# Reshaping a nanobody against a RidA family protein

The target is a RidA family protein from Chloroflexota.

Target sequence: MMADKGRSIHVDGVQHGAPIPFGARVGNMIFSSGIMGADPVTGKVPEDLESQCVFAFANMKTMLENAGATTKNVGSVKVYMKDRSQREAVNAPWLEMFPDEDDRPARHAIEYDAFPPGILVQLEVVAVLD

The binder is a 123-residue nanobody (VHH).

Starting sequence: QVQLQESGGGLVQPGGSLRLSCAASGFTFSTYDVGWVRQAPGEGREWVSAILESYRLIYYADSVKGRFTIARDNVKNTLYLLMDSLKSDDTAVYYCARRDDEGYPGYEPIIYWGQGTQVTVSS

Predicted structure:
């Protein structure tokens, strides 16, 4: 749980280059910035889409935990992909995290070809606490 | 004011080497995502190499891996592209670029460009 110093949520080892936090909590709502598929231990983004997806979902979970939430609080996930035809790679960590078809957040996959070179996927998340 | 000034282009024979330089002013070079983009006649722009500070990633296009090396000198505030084993397909205008975004995908990135430097590989 972060200290009560402000709305910003941080995830150790994963940062934006811009002066923005990993996410923000205002009242019972949590909003993320772009969640990248970086390994938080090494800080590196793997070359392959499958690994980037696994890390992106893991980083989302860490952000939620740092804000006092869990994945059960997720209302929507936007998945930005360089090549949306490869969205099956998203389904593996997605189904692992949200296995009950009657208890899944909304999801939207959006093609975005203007990522920096080497970046294949990012997530954007809205969550609501009780 | 962000300014990028490329130099070091020229005419070389196949197999030759060049070092491109990009002098930057108006920002702290070491804290931004920066790189080299080339454009051959009649073609689109292609990222050749980049230091993506916000992603802790050094990128090389498949066509240049093992031949090109990107380097940054934080004291001189200068970005380099060391090009070895040059081929005719490397003929292009090479641009130094700084890529900014606001941490949200789906927006058009802001890219600051230099004026470019011509590299011509010809026998």
């Amino acid at each position: 749980m972060m200290a009560d110093k402000g709305r910003s949520i941080h995830v150790d080892g994963v940062q934006h280059g811009a002066p923005i936090p990993f996410g923000a909590r205002v009242g019972n709502m949590i909003f993320s910035s772009g969640i990248m598929g970086a390994d938080p231990v090494t800080g590196k983004v793997p070359e392959d889409l499958e690994s980037q997806c696994v890390f992106a979902f893991a980083n989302m979970k860490t952000m939620l935990e740092n804000a006092g939430a869990t994945t059960k609080n997720v209302g929507s996930v936007k998945v930005y992909m360089k090549d949306r035809s490869q969205r099956e790679a998203v389904n593996a960590p997605w189904l692992e995290m949200f296995p009950d078809e009657d208890d899944r957040p909304a999801r939207h996959a959006i093609e975005y070809d203007a990522f920096p070179p080497g970046i294949l996927v990012q997530l954007e998340v809205v969550a609501v606490l009780d | 004011q962000v300014q990028l000034q490329e130099s070091g282009g020229g005419l070389v024979q196949p197999g030759g080497s060049l070092r491109l330089s990009c002098a930057a002013s108006g920002f702290t070079f070491s804290t931004y995502d920066v790189g080299w983009v080339r454009q051959a006649p009649g073609e689109g722009r292609e990222w050749v190499s980049a230091i993506l500070e916000s992603y802790r990633l050094i990128y090389y296009a498949d066509s240049v891996k093992g031949r090109f090396t990107i380097a940054r000198d934080n004291v001189k505030n200068t970005l380099y592209l060391l090009m070895d084993s040059l081929k005719s397909d490397d003929t292009a205008v090479y641009y130094c670029a700084r890529r900014d975004d606001e941490g949200y995908p789906g927006y058009e990135p802001i890219i600051y460009w230099g004026q470019g430097t011509q590299v011509t590989v010809s026998s």

The target's site combines the strand residues Tyr80 and Gln122 with loops around His16, Met36, Val45 and Tyr112 to Ile119. Numbering is sequential along each chain and follows no antibody scheme. All structures and outcomes here are computed, and none is measured. Each round tests one or more swaps against the working design, the best binder so far.

## Round 1: P105V

Binder Pro105, in CDR3, rests against target Tyr80, Tyr112, Phe115 and Gln122. Does valine tighten or loosen the modelled complex?

Prediction: It tightens the complex, and P105V is kept. Valine retains the aromatic contacts, and its backbone hydrogen-bonds to target Gln122, plausibly using the amide hydrogen that proline lacks. Binder Gly106 gains a backbone bond to target Tyr112, although some other CDR3 contacts go.

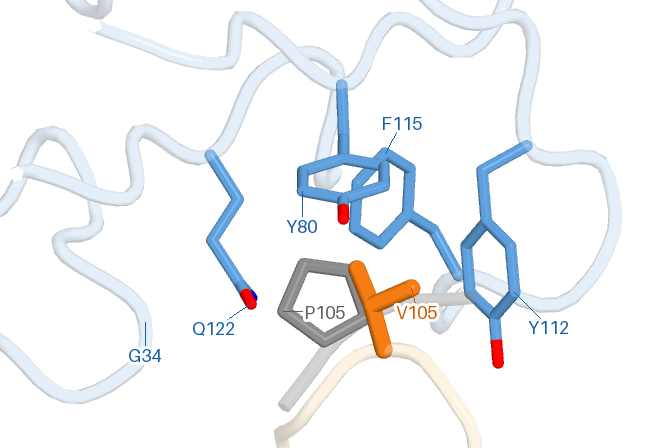
P105V beside target Tyr80, Tyr112, Phe115 and Gln122, with the old side chain gray, the new one orange and target residues blue. Throughout, dashed lines are the polar contacts of just the one model drawn; the discussion ignores those that don't recur across predictions.

## Round 2: Y104N

Binder Tyr104, in CDR3, lies against target His16 and Gly34. Is the asparagine variant worse than the working design?

Prediction: No, it is about equivalent, and tyrosine stays. Asparagine hydrogen-bonds to the backbone of target Gly34, which may offset the lost ring packing.

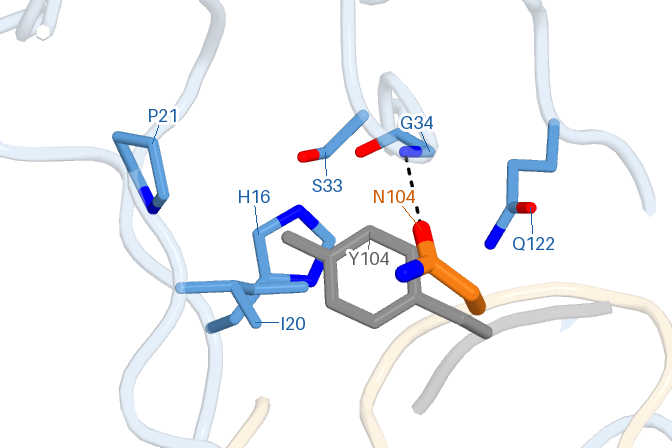
Y104N with target His16, Ser33 and Gly34.

## Round 3: G103L

The backbone of binder Gly103, in CDR3, hydrogen-bonds to target Gln122. Is leucine worth having here?

Prediction: Probably not; binding is expected to fall, so glycine stays. Leucine reaches target His16 but gives up the backbone bond, and CDR2 loses contacts with target Lys44 and Val45. A side chain may disturb how the loop sits.

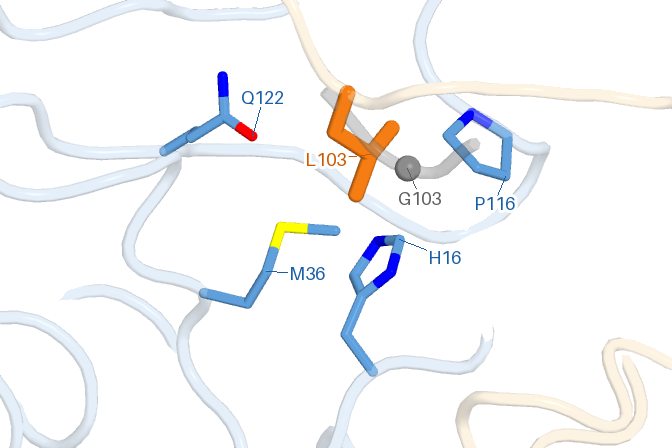
G103L with target His16, Met36 and Gln122.

## Round 4: Y55R and V105I

Binder Tyr55, in CDR2, nestles among target Met36, Val45, Pro116 and Ile119, bonding backbone to backbone with Val45. Binder Val105 meets the target's aromatic cluster and Gln122. With arginine and isoleucine in their respective places, is modelled binding tighter or looser?

Prediction: Far looser, and neither swap is kept. No reliable bound arrangement emerges. A charge in a hydrophobic patch or crowding at position 105 could be responsible, but the effects cannot be separated.

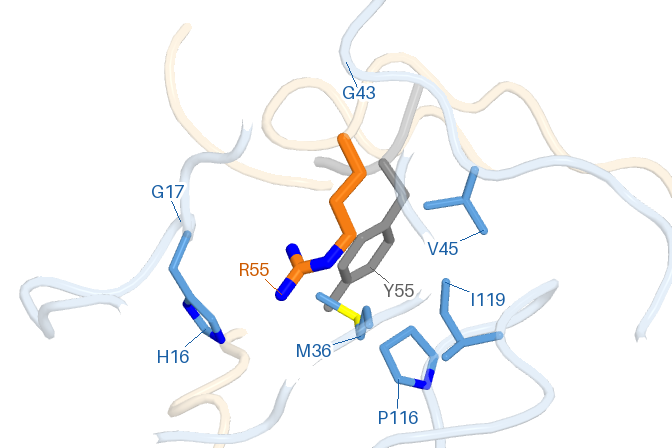
Y55R with target Met36, Val45, Pro116 and Ile119.

## Round 5: R99Y

Binder Arg99, in CDR3, hydrogen-bonds to the backbone of target Ala114 and leans on target Pro116. Is tyrosine a favourable change?

Prediction: No, it is unfavourable, and arginine stays. Tyrosine makes the same contacts, so these do not explain the result. The cost may lie elsewhere, as binder Tyr55 and Gly106 lose their backbone bonds to the target.

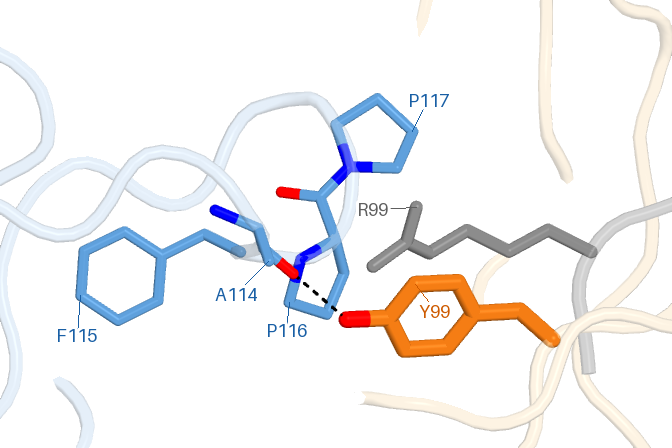
R99Y with target Ala114 through Pro117.

## Round 6: R99I and G103P

Binder Arg99 bonds to target Ala114, and binder Gly103 to target Gln122. Do isoleucine at 99 and proline at 103 tighten or loosen the modelled complex?

Prediction: They loosen it greatly, and both are dropped. The binder's placement is too uncertain to read contacts. Proline may distort CDR3 and isoleucine cannot make arginine's side-chain bond, but neither swap can be singled out.

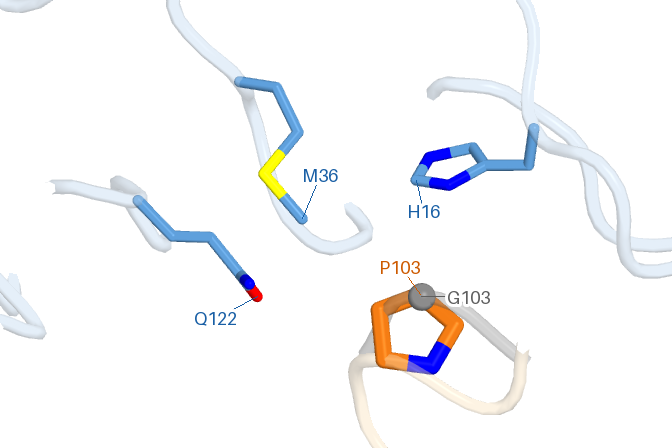
G103P with target His16, Met36 and Gln122.

## Round 7: E102Y

Binder Glu102, in CDR3, only grazes target Ala18. Is the tyrosine variant worse than the working design?

Prediction: No, it is better, and E102Y is carried forward. Tyrosine lies along target Gly17, Ala18 and Pro19. This small, uncharged stretch probably suits a broad ring better than a carboxylate.

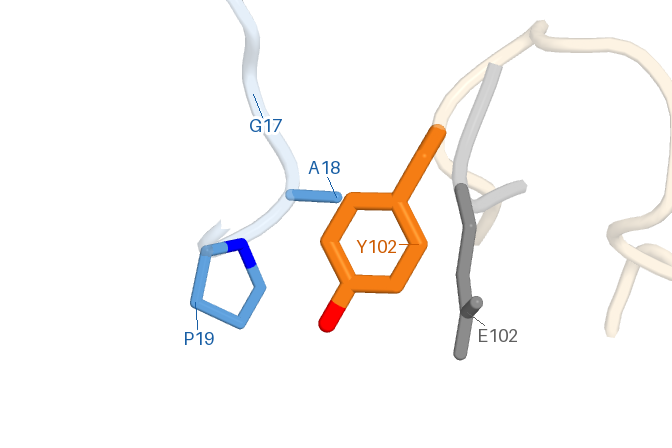
E102Y with target Gly17, Ala18 and Pro19.

## Round 8: Y102F

Binder Tyr102 now covers target Gly17 to Pro19. Is removing its hydroxyl worthwhile?

Prediction: Not for binding; little change is expected, and tyrosine stays. Phenylalanine still touches target Gly17 and Ala18, suggesting that the ring matters more than the hydroxyl.

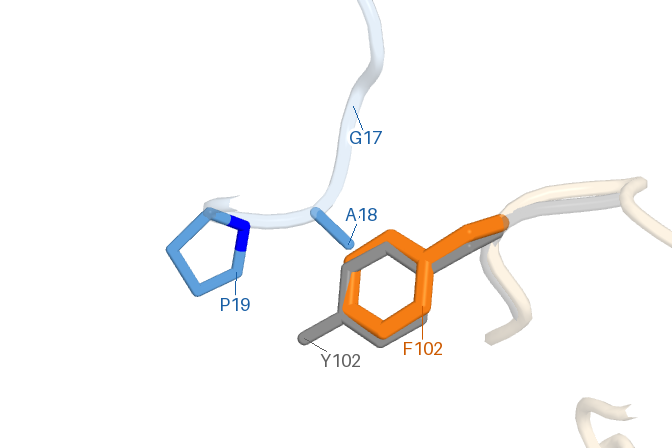
Y102F with target Gly17, Ala18 and Pro19.

## Round 9: L57H

Binder Leu57, in CDR2, sits against target Glu47 and Gly118. Does histidine make modelled binding tighter or looser?

Prediction: Looser, so leucine stays. Histidine touches target Val45 and hydrogen-bonds to its backbone, while binder Tyr55 loses its own bond to that residue. The new polar contact may displace a more useful one.

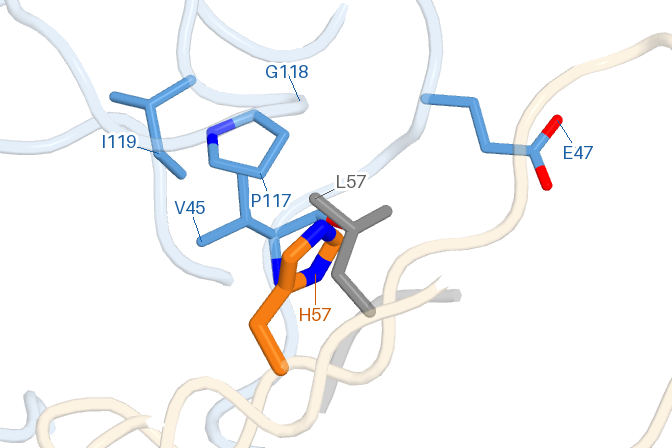
L57H with target Val45, Glu47 and Gly118.

## Round 10: G103K

Binder Gly103 engages target Gln122 through its backbone. Is lysine favourable here?

Prediction: No, it is unfavourable and is set aside. Lysine keeps that bond and reaches target His16, but binder Val105 loses its bond to target Gln122. As with leucine, a large side chain seems to unsettle the loop's backbone bonding.

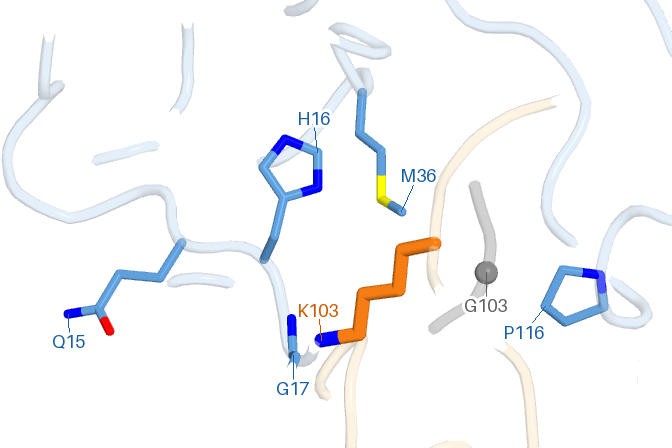
G103K with target Gln15, His16 and Met36.

## Round 11: R56G

Binder Arg56, in CDR2, hydrogen-bonds to the backbone of target Thr42 and rests on target Lys44. Does glycine tighten or loosen the modelled complex?

Prediction: Neither appreciably, and arginine stays. Glycine merely brushes target Lys44, so arginine's contacts appear dispensable, perhaps because they come with the cost of neighbouring positive charges.

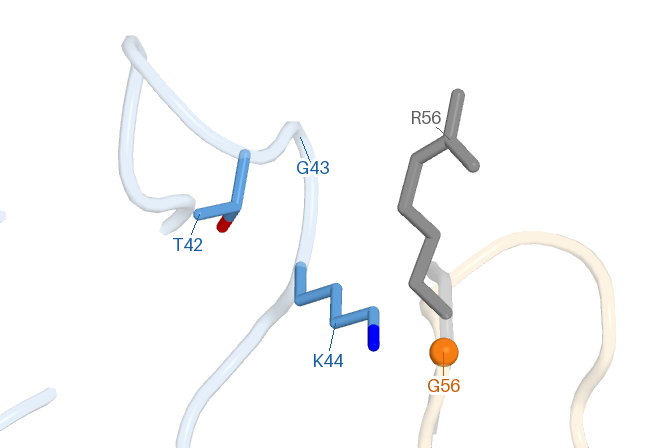
R56G with target Thr42, Gly43 and Lys44.

## Round 12: G106Y

Binder Gly106, in CDR3, makes a backbone hydrogen bond to target Tyr112. Is the tyrosine variant worse than the working design?

Prediction: Yes, it is worse, and glycine stays. The bond survives and the ring meets target Tyr80, but binder Tyr102 loses target Pro19, and binder Tyr104 trades target Met36 for Ile20. The added bulk probably shifts its neighbours.

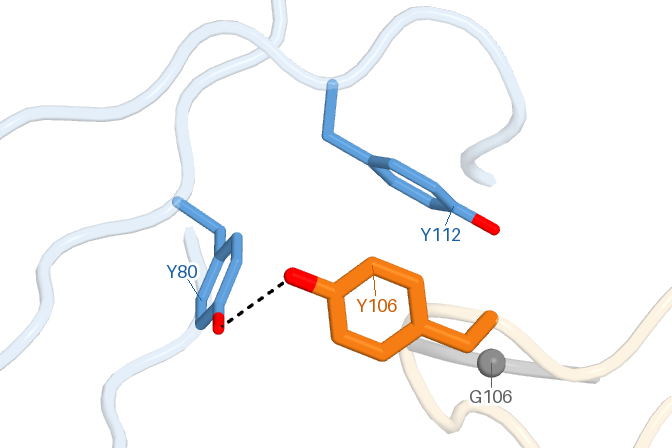
G106Y with target Tyr80 and Tyr112.

## Round 13: R99W and I110K

In CDR3, binder Arg99 contacts target Ala114 and Pro116, while binder Ile110 has no consistent target partner. Are tryptophan at 99 and lysine at 110 worth having?

Prediction: Probably, yes. A gain in binding is predicted, and both are kept. Tryptophan only skims target Pro116, lysine makes no lasting contact, and binder Leu52 moves from target Pro117 to Ile119. These contacts do not explain the gain, and neither swap can take sole credit.

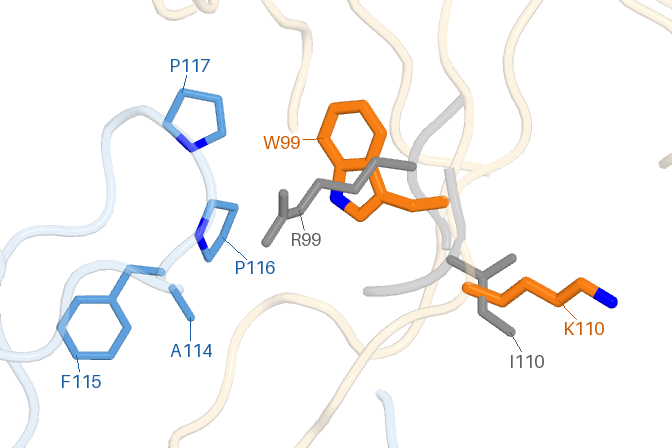
R99W and I110K with target Ala114 through Pro117.

## Round 14: T31D

Binder Thr31, in CDR1, has no regular contact with the target. Does aspartate make modelled binding tighter or looser?

Prediction: Neither; it is expected to bind about as well, and threonine stays. Aspartate also finds no partner, probably because this position lies outside the interface.

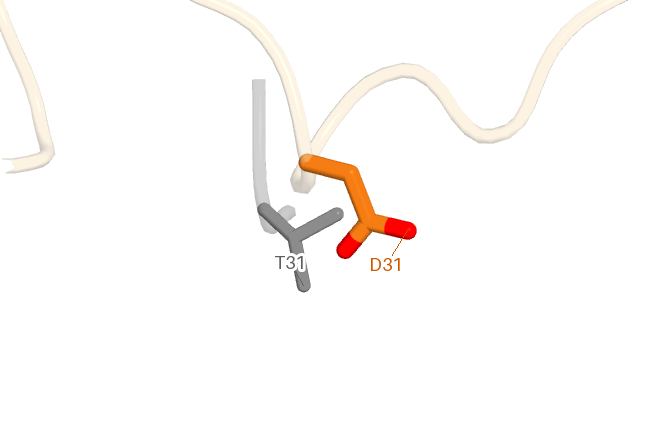
T31D, with no target residue near enough to draw.

## Round 15: V105P

Binder Val105 touches target Tyr80, Tyr112, Phe115 and Gln122, with a backbone bond to the last. Is returning to proline favourable now?

Prediction: No, it is strongly unfavourable, and valine stays. Proline keeps only target Tyr80 and Tyr112, while binder Tyr104 loses target Gln15 and His16. This supports the idea that position 105 needs a backbone free to donate a hydrogen bond.

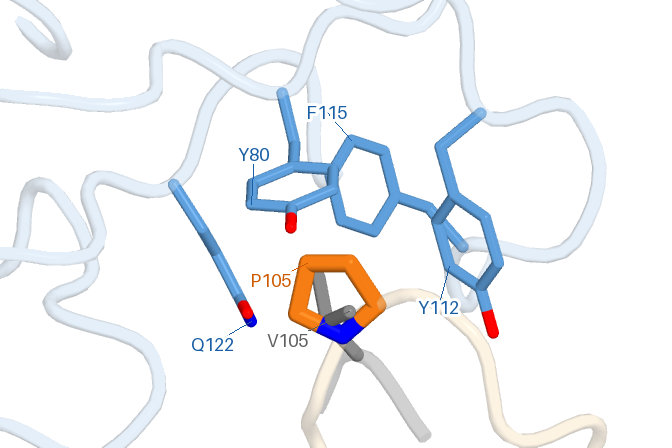
V105P with target Tyr80, Tyr112, Phe115 and Gln122.

## Round 16: Y102E

In the current model, binder Tyr102 lies against target Phe115 and Pro116. Does restoring glutamate tighten or loosen the complex?

Prediction: It loosens the modelled complex, so tyrosine stays. Glutamate scarcely reaches target Ala18 and Met36, and binder Tyr107 loses target Ala18 and Ile20. A ring again seems useful here, although its partners vary between models.

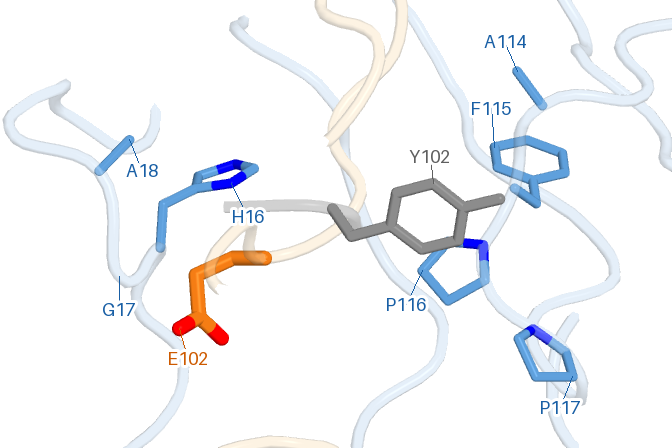
Y102E with target Ala18, Phe115 and Pro116.

## Round 17: G106T

Binder Gly106 still holds its backbone bond to target Tyr112. Is the threonine variant worse than the working design?

Prediction: Yes, far worse, and glycine stays. Threonine loses the bond and hardly meets that tyrosine, while CDR2 loses contacts with target Lys44, Val45 and Glu47. Together with G106Y, this suggests that the loop needs glycine's small size or flexibility.

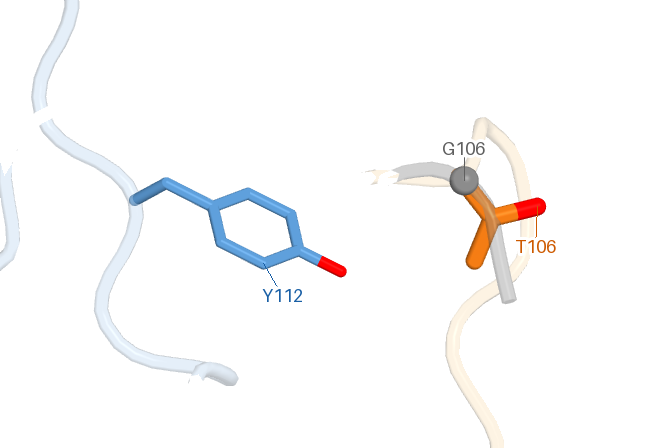
G106T with target Tyr112.

## Round 18: D101G

Binder Asp101, in CDR3, lightly brushes target Gly17 and Ala18. Is glycine worth having instead?

Prediction: Probably, yes. Binding is predicted to improve, and D101G is kept. Glycine has no persistent target contact, though binder Trp99 now rests on target Pro117. The benefit may be indirect, from added flexibility or the removal of a charge.

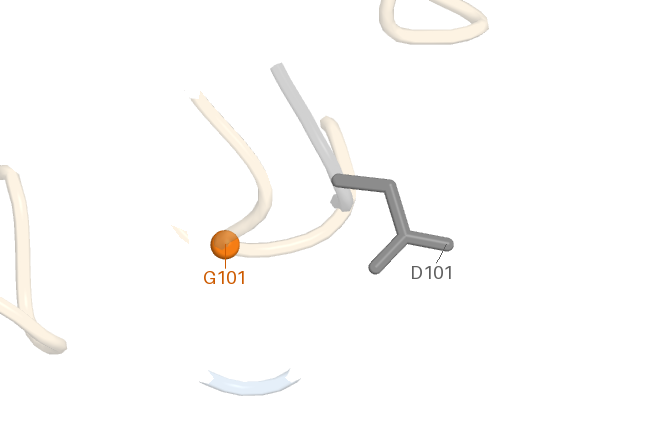
D101G, with the old binder laid onto the new pose and no target residue near enough to draw.

## The resulting design

The best design carries R99W, D101G, E102Y, P105V and I110K. It is predicted to bind far better than the start, with moderate confidence in the modelled interface.

Final sequence: QVQLQESGGGLVQPGGSLRLSCAASGFTFSTYDVGWVRQAPGEGREWVSAILESYRLIYYADSVKGRFTIARDNVKNTLYLLMDSLKSDDTAVYYCARWDGYGYVGYEPKIYWGQGTQVTVSS

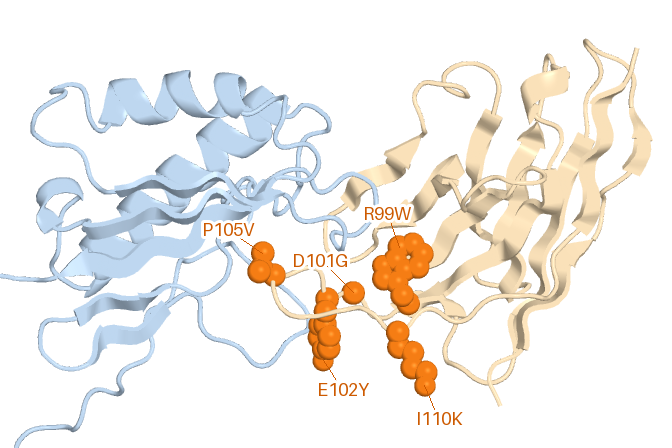
The whole final complex, with the target pale blue, the binder pale orange and side chains that differ from the start as orange spheres.

## What this target wants

The predictions favour a CDR3 whose backbone bonds to target Gln122 and Tyr112. That means glycine at binder positions 103 and 106, and valine at 105 against target Tyr80, Tyr112 and Phe115. They also favour an aromatic ring at binder position 102, glycine at 101, and Trp99 with Lys110, which are supported only as a pair. Position 104 accepts tyrosine or asparagine.

In CDR2, the models favour keeping the hydrophobic side chains of binder Tyr55, against target Met36, Val45 and Ile119, and of binder Leu57 nearby. Binder Trp47 and Tyr59 cover target Pro117 but are untested, while the swaps at binder positions 31 and 56 matter little.

The predictions argue against proline at 105, glutamate at 102, histidine at 57, tyrosine at 99 and added bulk at 103 or 106. Several of these make a new contact while disturbing established ones, so a swap is best judged by its effect on the whole interface.